# A nanobody against an acyl carrier protein

The target is an acyl carrier protein from Sphingomonadales, possibly one domain of it, and the binder is a nanobody.

Target: MIADVLGLEAATVNEFTPETGLFGHLPELDSMAVAGLLTEMEDRLGFIIEDDDVDGEMLETYGGLLEFAHTKRVEA

Starting design: QVQLVESGGGSVQPGESLRLSCQASGRIAIIVAMAWYRQAPGKQRELVARISFLGRLEYGDSAWGRFTISRDNTRNTVYLQMTSLNVEDTAVYYCNGFVLPNLDVFDLEEYWGRGTQVTVSS

In silico complex, binder last:
Amino acid sequence: MIADVLGLEAATVNEFTPETGLFGHLPELDSMAVAGLLTEMEDRLGFIIEDDDVDGEMLETYGGLLEFAHTKRVEA
Amino acid sequence: QVQLVESGGGSVQPGESLRLSCQASGRIAIIVAMAWYRQAPGKQRELVARISFLGRLEYGDSAWGRFTISRDNTRNTVYLQMTSLNVEDTAVYYCNGFVLPNLDVFDLEEYWGRGTQVTVSS
């Protein structure tokens, strides 16, 4: 569950929308937490994330994260 | 569970138009993306068109400005408007969807419809 990866309460994640701010908006989501999130996405969603796949825009909102996950699933 | 149900297929003559529909139903919090693929006899399945929830569009080579994908968020439905059909468009057209049943990105699931036959012949 993404709540466990980010150290958030499940109730907080249940309030997420595509516009919910992530990197730069959640104090808990620093660069170390980002690396952990990406690693868990690789493990659980079954794709490979390369260094040039990641930019700040993909992590700015939850919608950006979802779009990124979809793109990687399609490329796999 | 999520189901994708296609409709609108059929037989038409060259030059005619068809509109395909695909409705998603079931436990859905967010539809992340929906797409149309097609597979003709003896060929590999190929992308026809894709639309994401952010509105990003991707068209396969086969669409060549003749096909338009669109989405009706109020009905969880995606459409493929096909115009200027020719015999080479004869195929089974499949609906594909990436869906979240809840708000956890780790629960992202891919679904396929059963397909709808489109036949273009005189």
């Amino acid at each position: 569950m993404i709540a466990d990866v980010l150290g958030l309460e499940a109730a907080t994640v249940n309030e997420f929308t595509p516009e919910t701010g992530l990197f730069g908006h959640l104090p808990e989501l620093d660069s170390m937490a980002v690396a952990g999130l990406l690693t868990e996405m690789e493990d659980r969603l079954g794709f490979i994330i390369e260094d040039d796949d990641v930019d700040g825009e993909m992590l700015e909102t939850y919608g950006g994260l979802l779009e990124f996950a979809h793109t990687k699933r399609v490329e796999a | 569970q999520v189901q994708l149900v296609e409709s609108g297929g059929g037989s038409v003559q060259p030059g005619e138009s068809l509109r395909l529909s695909c409705q998603a139903s079931g436990r859905i919090a967010i539809i992340v993306a929906m797409a149309w693929y097609r597979q003709a006899p003896g060929k590999q399945r190929e992308l026809v068109a894709r639309i994401s929830f952010l509105g990003r569009l991707e068209y396969g080579d086969s669409a060549w400005g003749r096909f338009t994908i669109s989405r009706d968020n109020t009905r969880n439905t995606v459409y493929l408007q096909m115009t200027s059909l020719n015999v080479e468009d004869t195929a089974v057209y499949y609906c594909n969807g990436f869906v979240l049943p809840n708000l956890d990105v780790f629960d992202l699931e891919e679904y396929w419809g059963r397909g709808t036959q489109v036949t273009v012949s005189s």

Numbering runs sequentially along each chain, without an antibody scheme. All structures and binding effects are computed, not measured.

The starting design uses all three of its binding loops. CDR1 rests on L66 and H70 of a target helix, while CDR2 reaches from the target's P18 and G63 to E67, H70 and V74. CDR3 covers the target's N14, Y62 and the same helix, and sets its F106 among target residues M1, I2, V5, E40, M41 and R44.

Each mutant carries one or more swaps in the binder and is compared with the reference, the best design so far.

## 1. A33S+S52T+F106I

Binder A33 touches target H70, S52 hydrogen-bonds to E67, and F106 fills the hollow between M1 and R44. The prediction flags these swaps as a possible no-op for affinity, so the reference stays.

S33 adds a hydrogen bond to H70, T52 loses the one to E67, and I106 retains only M1, M41 and R44. Gains and losses may cancel.

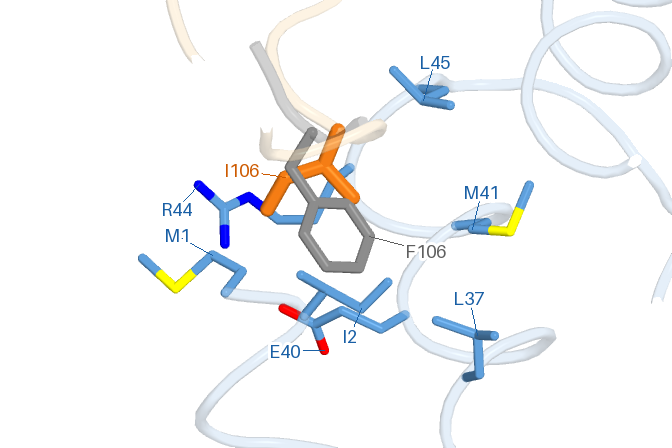
F106I near target M1, M41 and R44, with the old side chain gray, the new one orange and target residues blue. Only one of the repeated predictions is pictured each time, with dashes for its possible hydrogen bonds; a bond that most other predictions lack is treated as absent in the text.

## 2. L103R

In CDR3, L103 lies against target N14 and hydrogen-bonds through its backbone to Y62. The predicted interaction benefits from the swap, and this mutant becomes the reference.

R103 keeps those contacts, extends over the target's V13, F16 and Y62, and hydrogen-bonds to the F16 backbone. Arginine's long stem and hydrogen-donating tip plausibly suit a site with exposed backbone carbonyls.

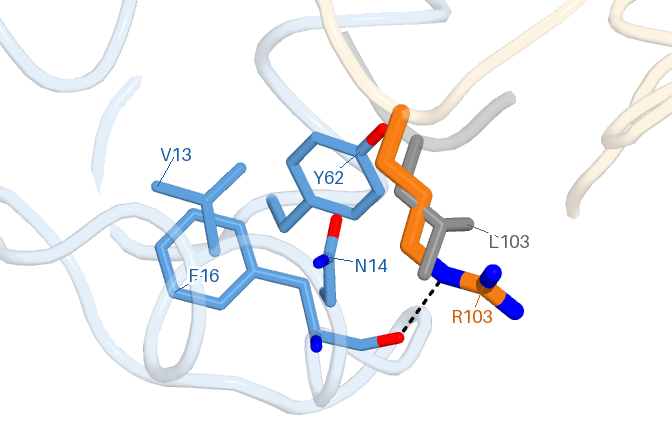
L103R beside target V13, N14, F16 and Y62.

## 3. R50L+F98D+L108Q

Binder R50 and F98 both cover target H70 and V74, with F98 also touching R73. L108 meets A69 and bonds through its backbone to R73. Introducing these swaps sharply lowers predicted affinity, and they are dropped.

The mutant cannot be placed reliably on the target. Making two hydrophobic contacts polar may be costly, but losing R50 could matter too.

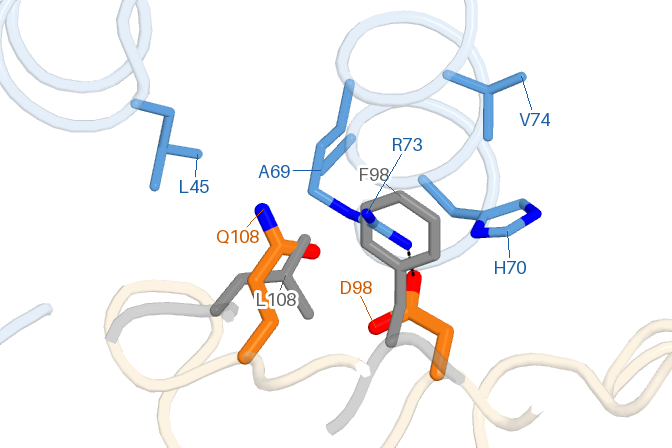
F98D and L108Q near target A69, H70, R73 and V74.

## 4. R103D

Binder R103 spans target V13, N14, F16 and Y62. There is reason to expect that R103D makes binding much weaker, so arginine stays.

No dependable binding geometry emerges, but this single swap isolates the position. A short carboxylate cannot donate a hydrogen bond to the F16 backbone and may be repelled by nearby carbonyls and target E15.

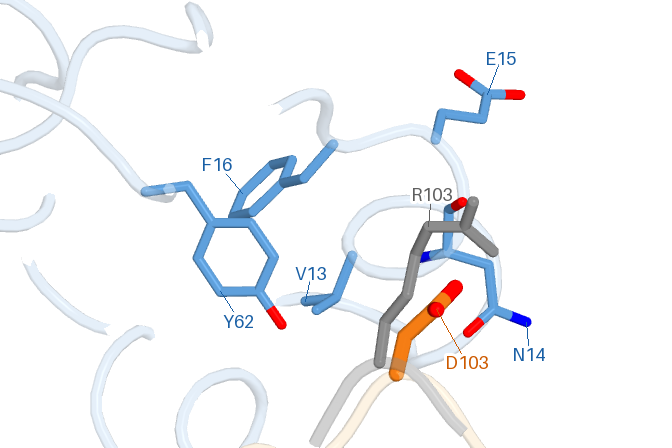
R103D beside target V13, N14, E15, F16 and Y62.

## 5. F106V+D107L

Binder F106 contacts target M1, I2, V5, L37, E40, M41 and R44, while D107 only grazes R44. With these swaps, the modelled binder appears to hold the target less tightly, and neither is kept.

V106 reaches only M1, and L107 finds no lasting partner. Valine is probably too small for the hollow, although removing an acid near R44 may contribute.

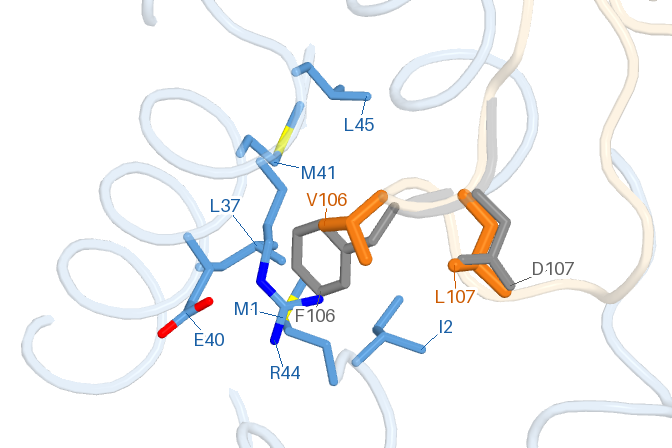
F106V and D107L near target M1, M41 and R44.

## 6. L54E+F106E

In CDR2, L54 touches target G63 and E67, and in CDR3, F106 occupies its hollow. The prediction flags a possible affinity loss, leaving the reference unchanged.

E54 merely brushes the target's G63 and G64. E106 forms a salt bridge with R44 and a hydrogen bond to the M1 backbone, but abandons I2, V5 and M41. The polar bonds probably fail to repay the lost packing, and E54 may also be repelled by E67.

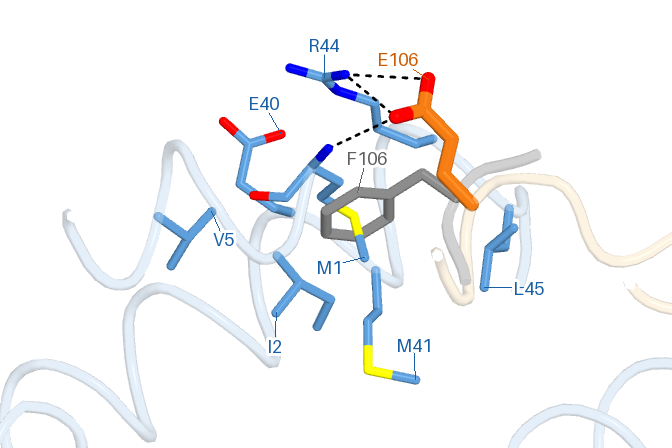
F106E near target M1, I2, V5, M41 and R44.

## 7. V32R+A33P+R50I

Binder V32, A33 and R50 surround target H70, with V32 also touching L66 and R50 touching V74. The predicted interaction suffers severely, and the mutant is discarded.

Its placement is too uncertain to show contacts. Arginine may crowd the helix, proline may distort CDR1, and R50 is again missing, so the cause is unresolved.

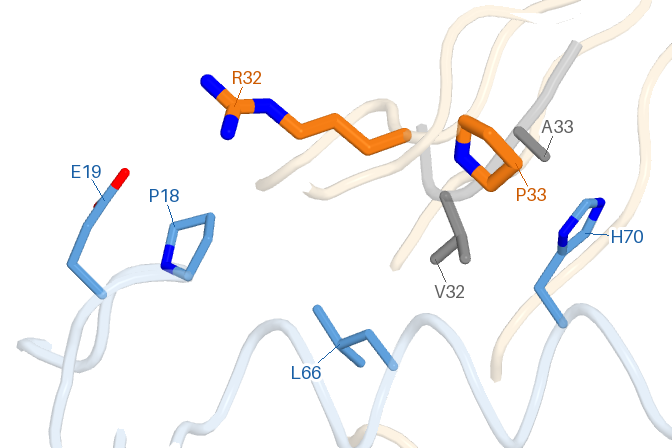
V32R and A33P near target P18, E19, L66 and H70.

## 8. F53E+R103M+V105Q

Binder F53 covers target P18, G63 and L66, R103 bonds to the F16 backbone, and V105 sits against L65 and L66. Introducing these swaps lowers predicted affinity, so the reference stands.

E53 retains only P18, M103 loses the bond to F16, and Q105 leaves the leucines to hydrogen-bond with R44. Reduced hydrophobic burial at binder positions 53 and 105 is a plausible cause.

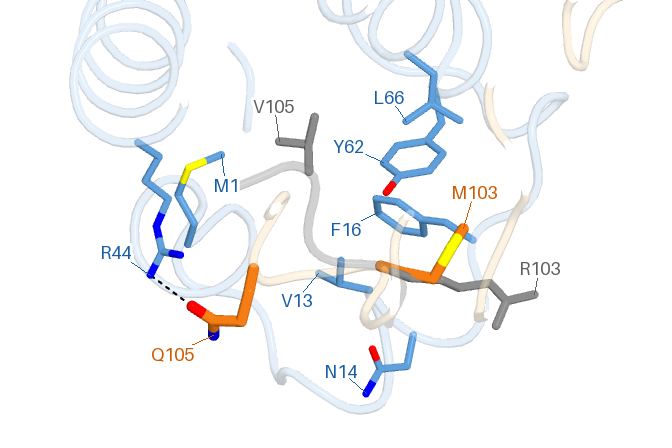
R103M and V105Q near target N14, F16, R44, Y62 and L66.

## 9. V32S+S52Y+D104I

Binder V32 touches target L66 and H70, S52 bonds to E67, and D104 lies against M1 and I2, hydrogen-bonding to the I2 backbone. There is reason to expect far weaker binding, and the swaps are not retained.

No trustworthy complex is obtained. Serine offers less hydrophobic surface, tyrosine may be too bulky, and isoleucine cannot reproduce the aspartate's hydrogen bond. Any of these could be responsible.

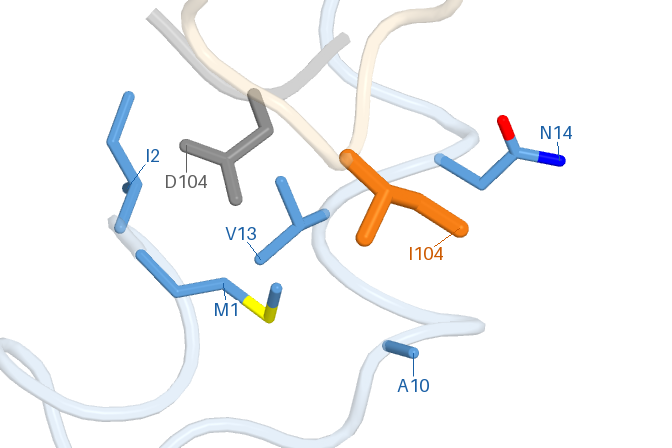
D104I near target M1, I2, V13 and N14.

## 10. L54R+V105I

Binder L54 rests on target G63 and E67, and V105 on L65 and L66. With these swaps, the modelled binder appears to hold the target more tightly, and it becomes the reference.

R54 forms a salt bridge with E67 and a hydrogen bond to T61. I105 adds contact with I2 and Y62, and its backbone bonds to Y62. Charge pairing and fuller hydrophobic packing both seem helpful, though their shares cannot be separated.

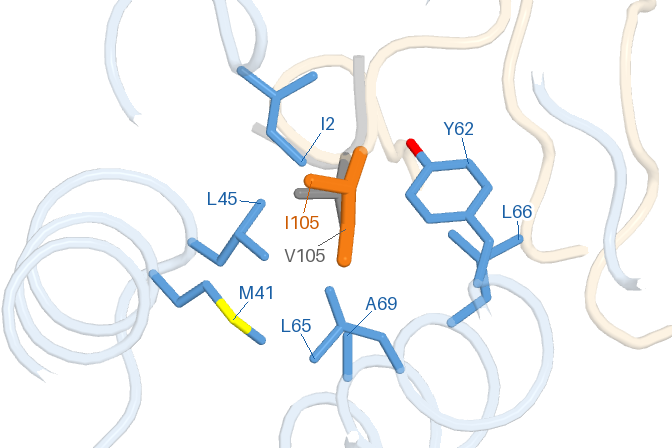
V105I among target I2, Y62, L65 and L66.

## 11. R54L+F106Y

Binder R54 bonds to target T61 and E67, while F106 sits between M1 and R44. The prediction flags a possible affinity loss, so both residues stay as they are.

L54 still touches E67 but makes neither polar bond. Y106 preserves the ring's contacts and adds a hydrogen bond to the target's L37 backbone. The missing salt bridge is a likely cause, though burying a hydroxyl may also carry a cost.

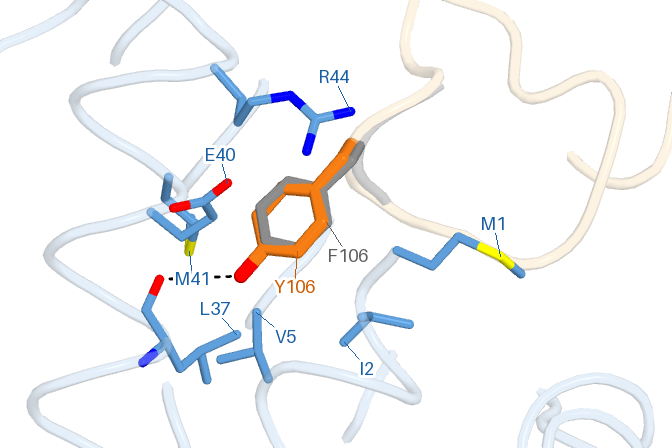
F106Y among target M1, I2, V5, L37, M41 and R44.

## 12. I105L

Binder I105 nestles among target I2, Y62, L65 and L66. The predicted interaction is essentially unaffected by the swap, and isoleucine is retained.

L105 keeps these partners and also reaches M41 and L45. The patch seems to accept either branching pattern in a hydrophobic side chain of this size.

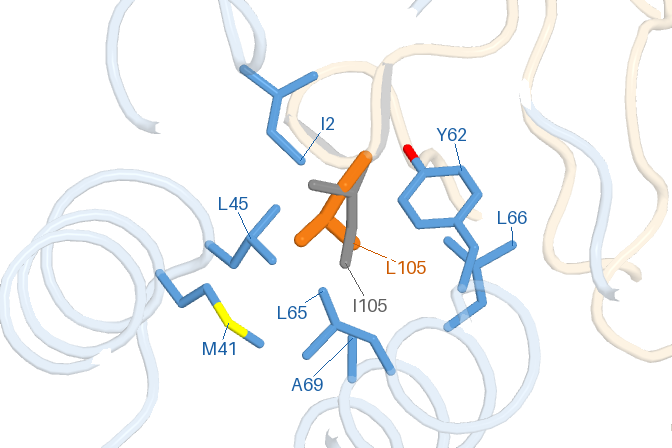
I105L among target I2, M41, L45, Y62, L65 and L66.

## 13. N102D

In CDR3, N102 has no persistent contact with the target. Introducing N102D keeps predicted affinity about level, and the reference is unchanged.

D102 is equally detached, which probably explains why the added charge matters so little.

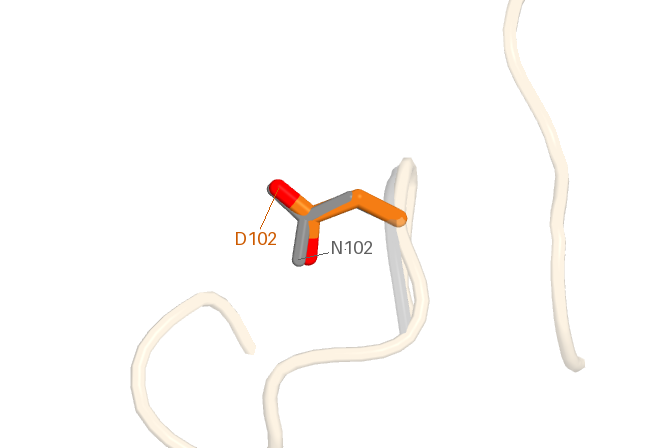
N102D, with no target residue close enough to be drawn.

## 14. R103L

In the present reference, R103 touches target N14 and bonds to the F16 backbone and Y62. There is reason to expect that restoring leucine makes binding neither stronger nor weaker, so arginine remains.

L103 loses the F16 bond but keeps the other contacts. Arginine's earlier advantage thus seems to depend on context, perhaps mattering less once binder R54 and I105 are present.

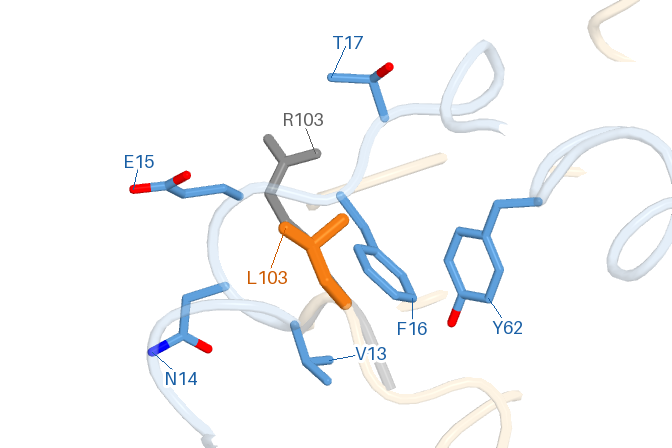
R103L beside target N14, F16 and Y62.

## 15. F53I+L100F

Binder F53 lies on target P18 and G63, and L100 on L66. With these swaps, the modelled binder appears to hold the target far less tightly, and the mutant is set aside.

I53 touches P18 and E67, and F100 still meets L66. Elsewhere, binder R54 loses its bond to T61, and I105 its bond to Y62. The larger residue at 100 may displace CDR3, but the contacts do not fully explain so large a drop.

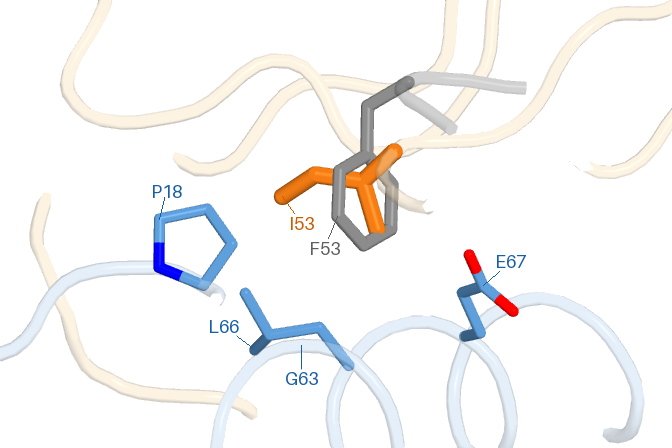
F53I near target P18, G63, L66 and E67.

## 16. S52L+F53I+F98W

Binder S52 hydrogen-bonds to target E67, F53 covers P18 and G63, and F98 lies across H70, R73 and V74. The prediction flags a possible affinity gain, and this mutant becomes the reference.

L52 trades the hydrogen bond for packing against E67 and H70, I53 adds E67, and W98 keeps the same partners with a broader ring. Binder R56 loses a salt bridge to E67. Fuller coverage of the helix may explain the gain, though no swap is isolated. Since I53 is accommodated here, suspicion for the previous mutant shifts toward L100F.

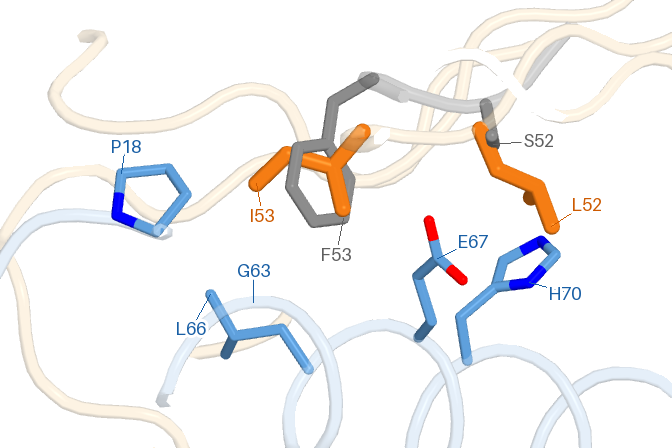
F53I and S52L near target P18, G63, E67 and H70.

## 17. R56Y+F106G

Binder R56 only skims target E67 and T71, whereas F106 contacts M1, I2, V5, E40, M41, R44 and L45. The predicted interaction suffers greatly, and the reference holds.

Y56 makes no stable contact, G106 leaves the hollow nearly empty, and binder D104 loses its hold on I2. Removing the ring, and perhaps loosening the loop, is the likeliest cause.

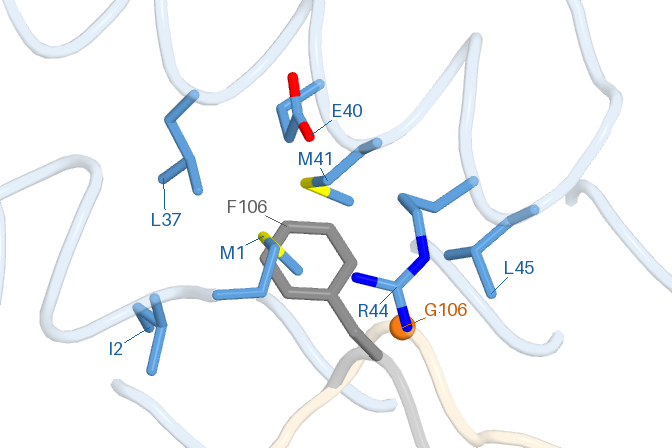
F106G near target M1, M41, R44 and L45.

## What the target wants from a binder

The best design is mutant 16, which carries S52L+F53I+L54R+F98W+L103R+V105I relative to the start. It is predicted to bind far better than the starting design, and its interface is modelled with confidence.

Final design: QVQLVESGGGSVQPGESLRLSCQASGRIAIIVAMAWYRQAPGKQRELVARILIRGRLEYGDSAWGRFTISRDNTRNTVYLQMTSLNVEDTAVYYCNGWVLPNRDIFDLEEYWGRGTQVTVSS

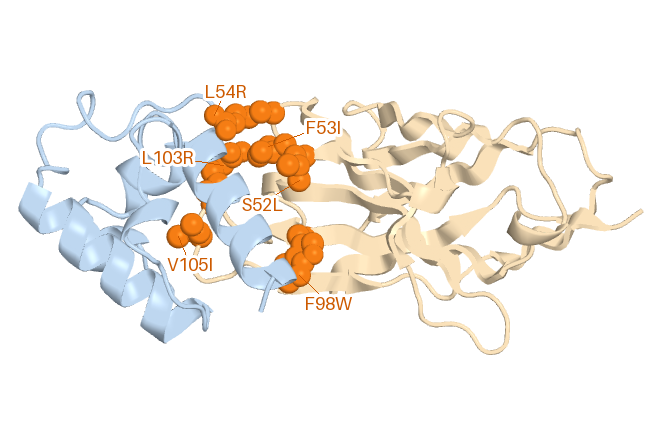
The final complex, with the target pale blue, the binder pale orange and side chains that differ from the start as orange spheres.

The predictions favor a hydrophobic CDR3 core: isoleucine or leucine at binder position 105, against target I2, Y62, L65 and L66, and phenylalanine at 106, in the hollow between M1 and R44. Isoleucine at 106 is tolerated in one combination, while mutants with small or acidic residues there fare worse. Binder D104 supplies a neighboring bond to the target's I2 backbone. Position 103 accepts arginine or, in a later background, leucine, but aspartate is strongly disfavored.

Along the target helix from G63 to V74, the predictions favor aliphatic residues at binder positions 52 and 53, arginine at 54 to pair with E67, and an aromatic ring at 98. These preferences come from combined swaps, as does the case for preserving binder V32, R50 and L100. Above all, they argue against exchanging buried hydrophobic surface for polar bonds, and against placing acids near the target's E67 or its N14–F16 backbone.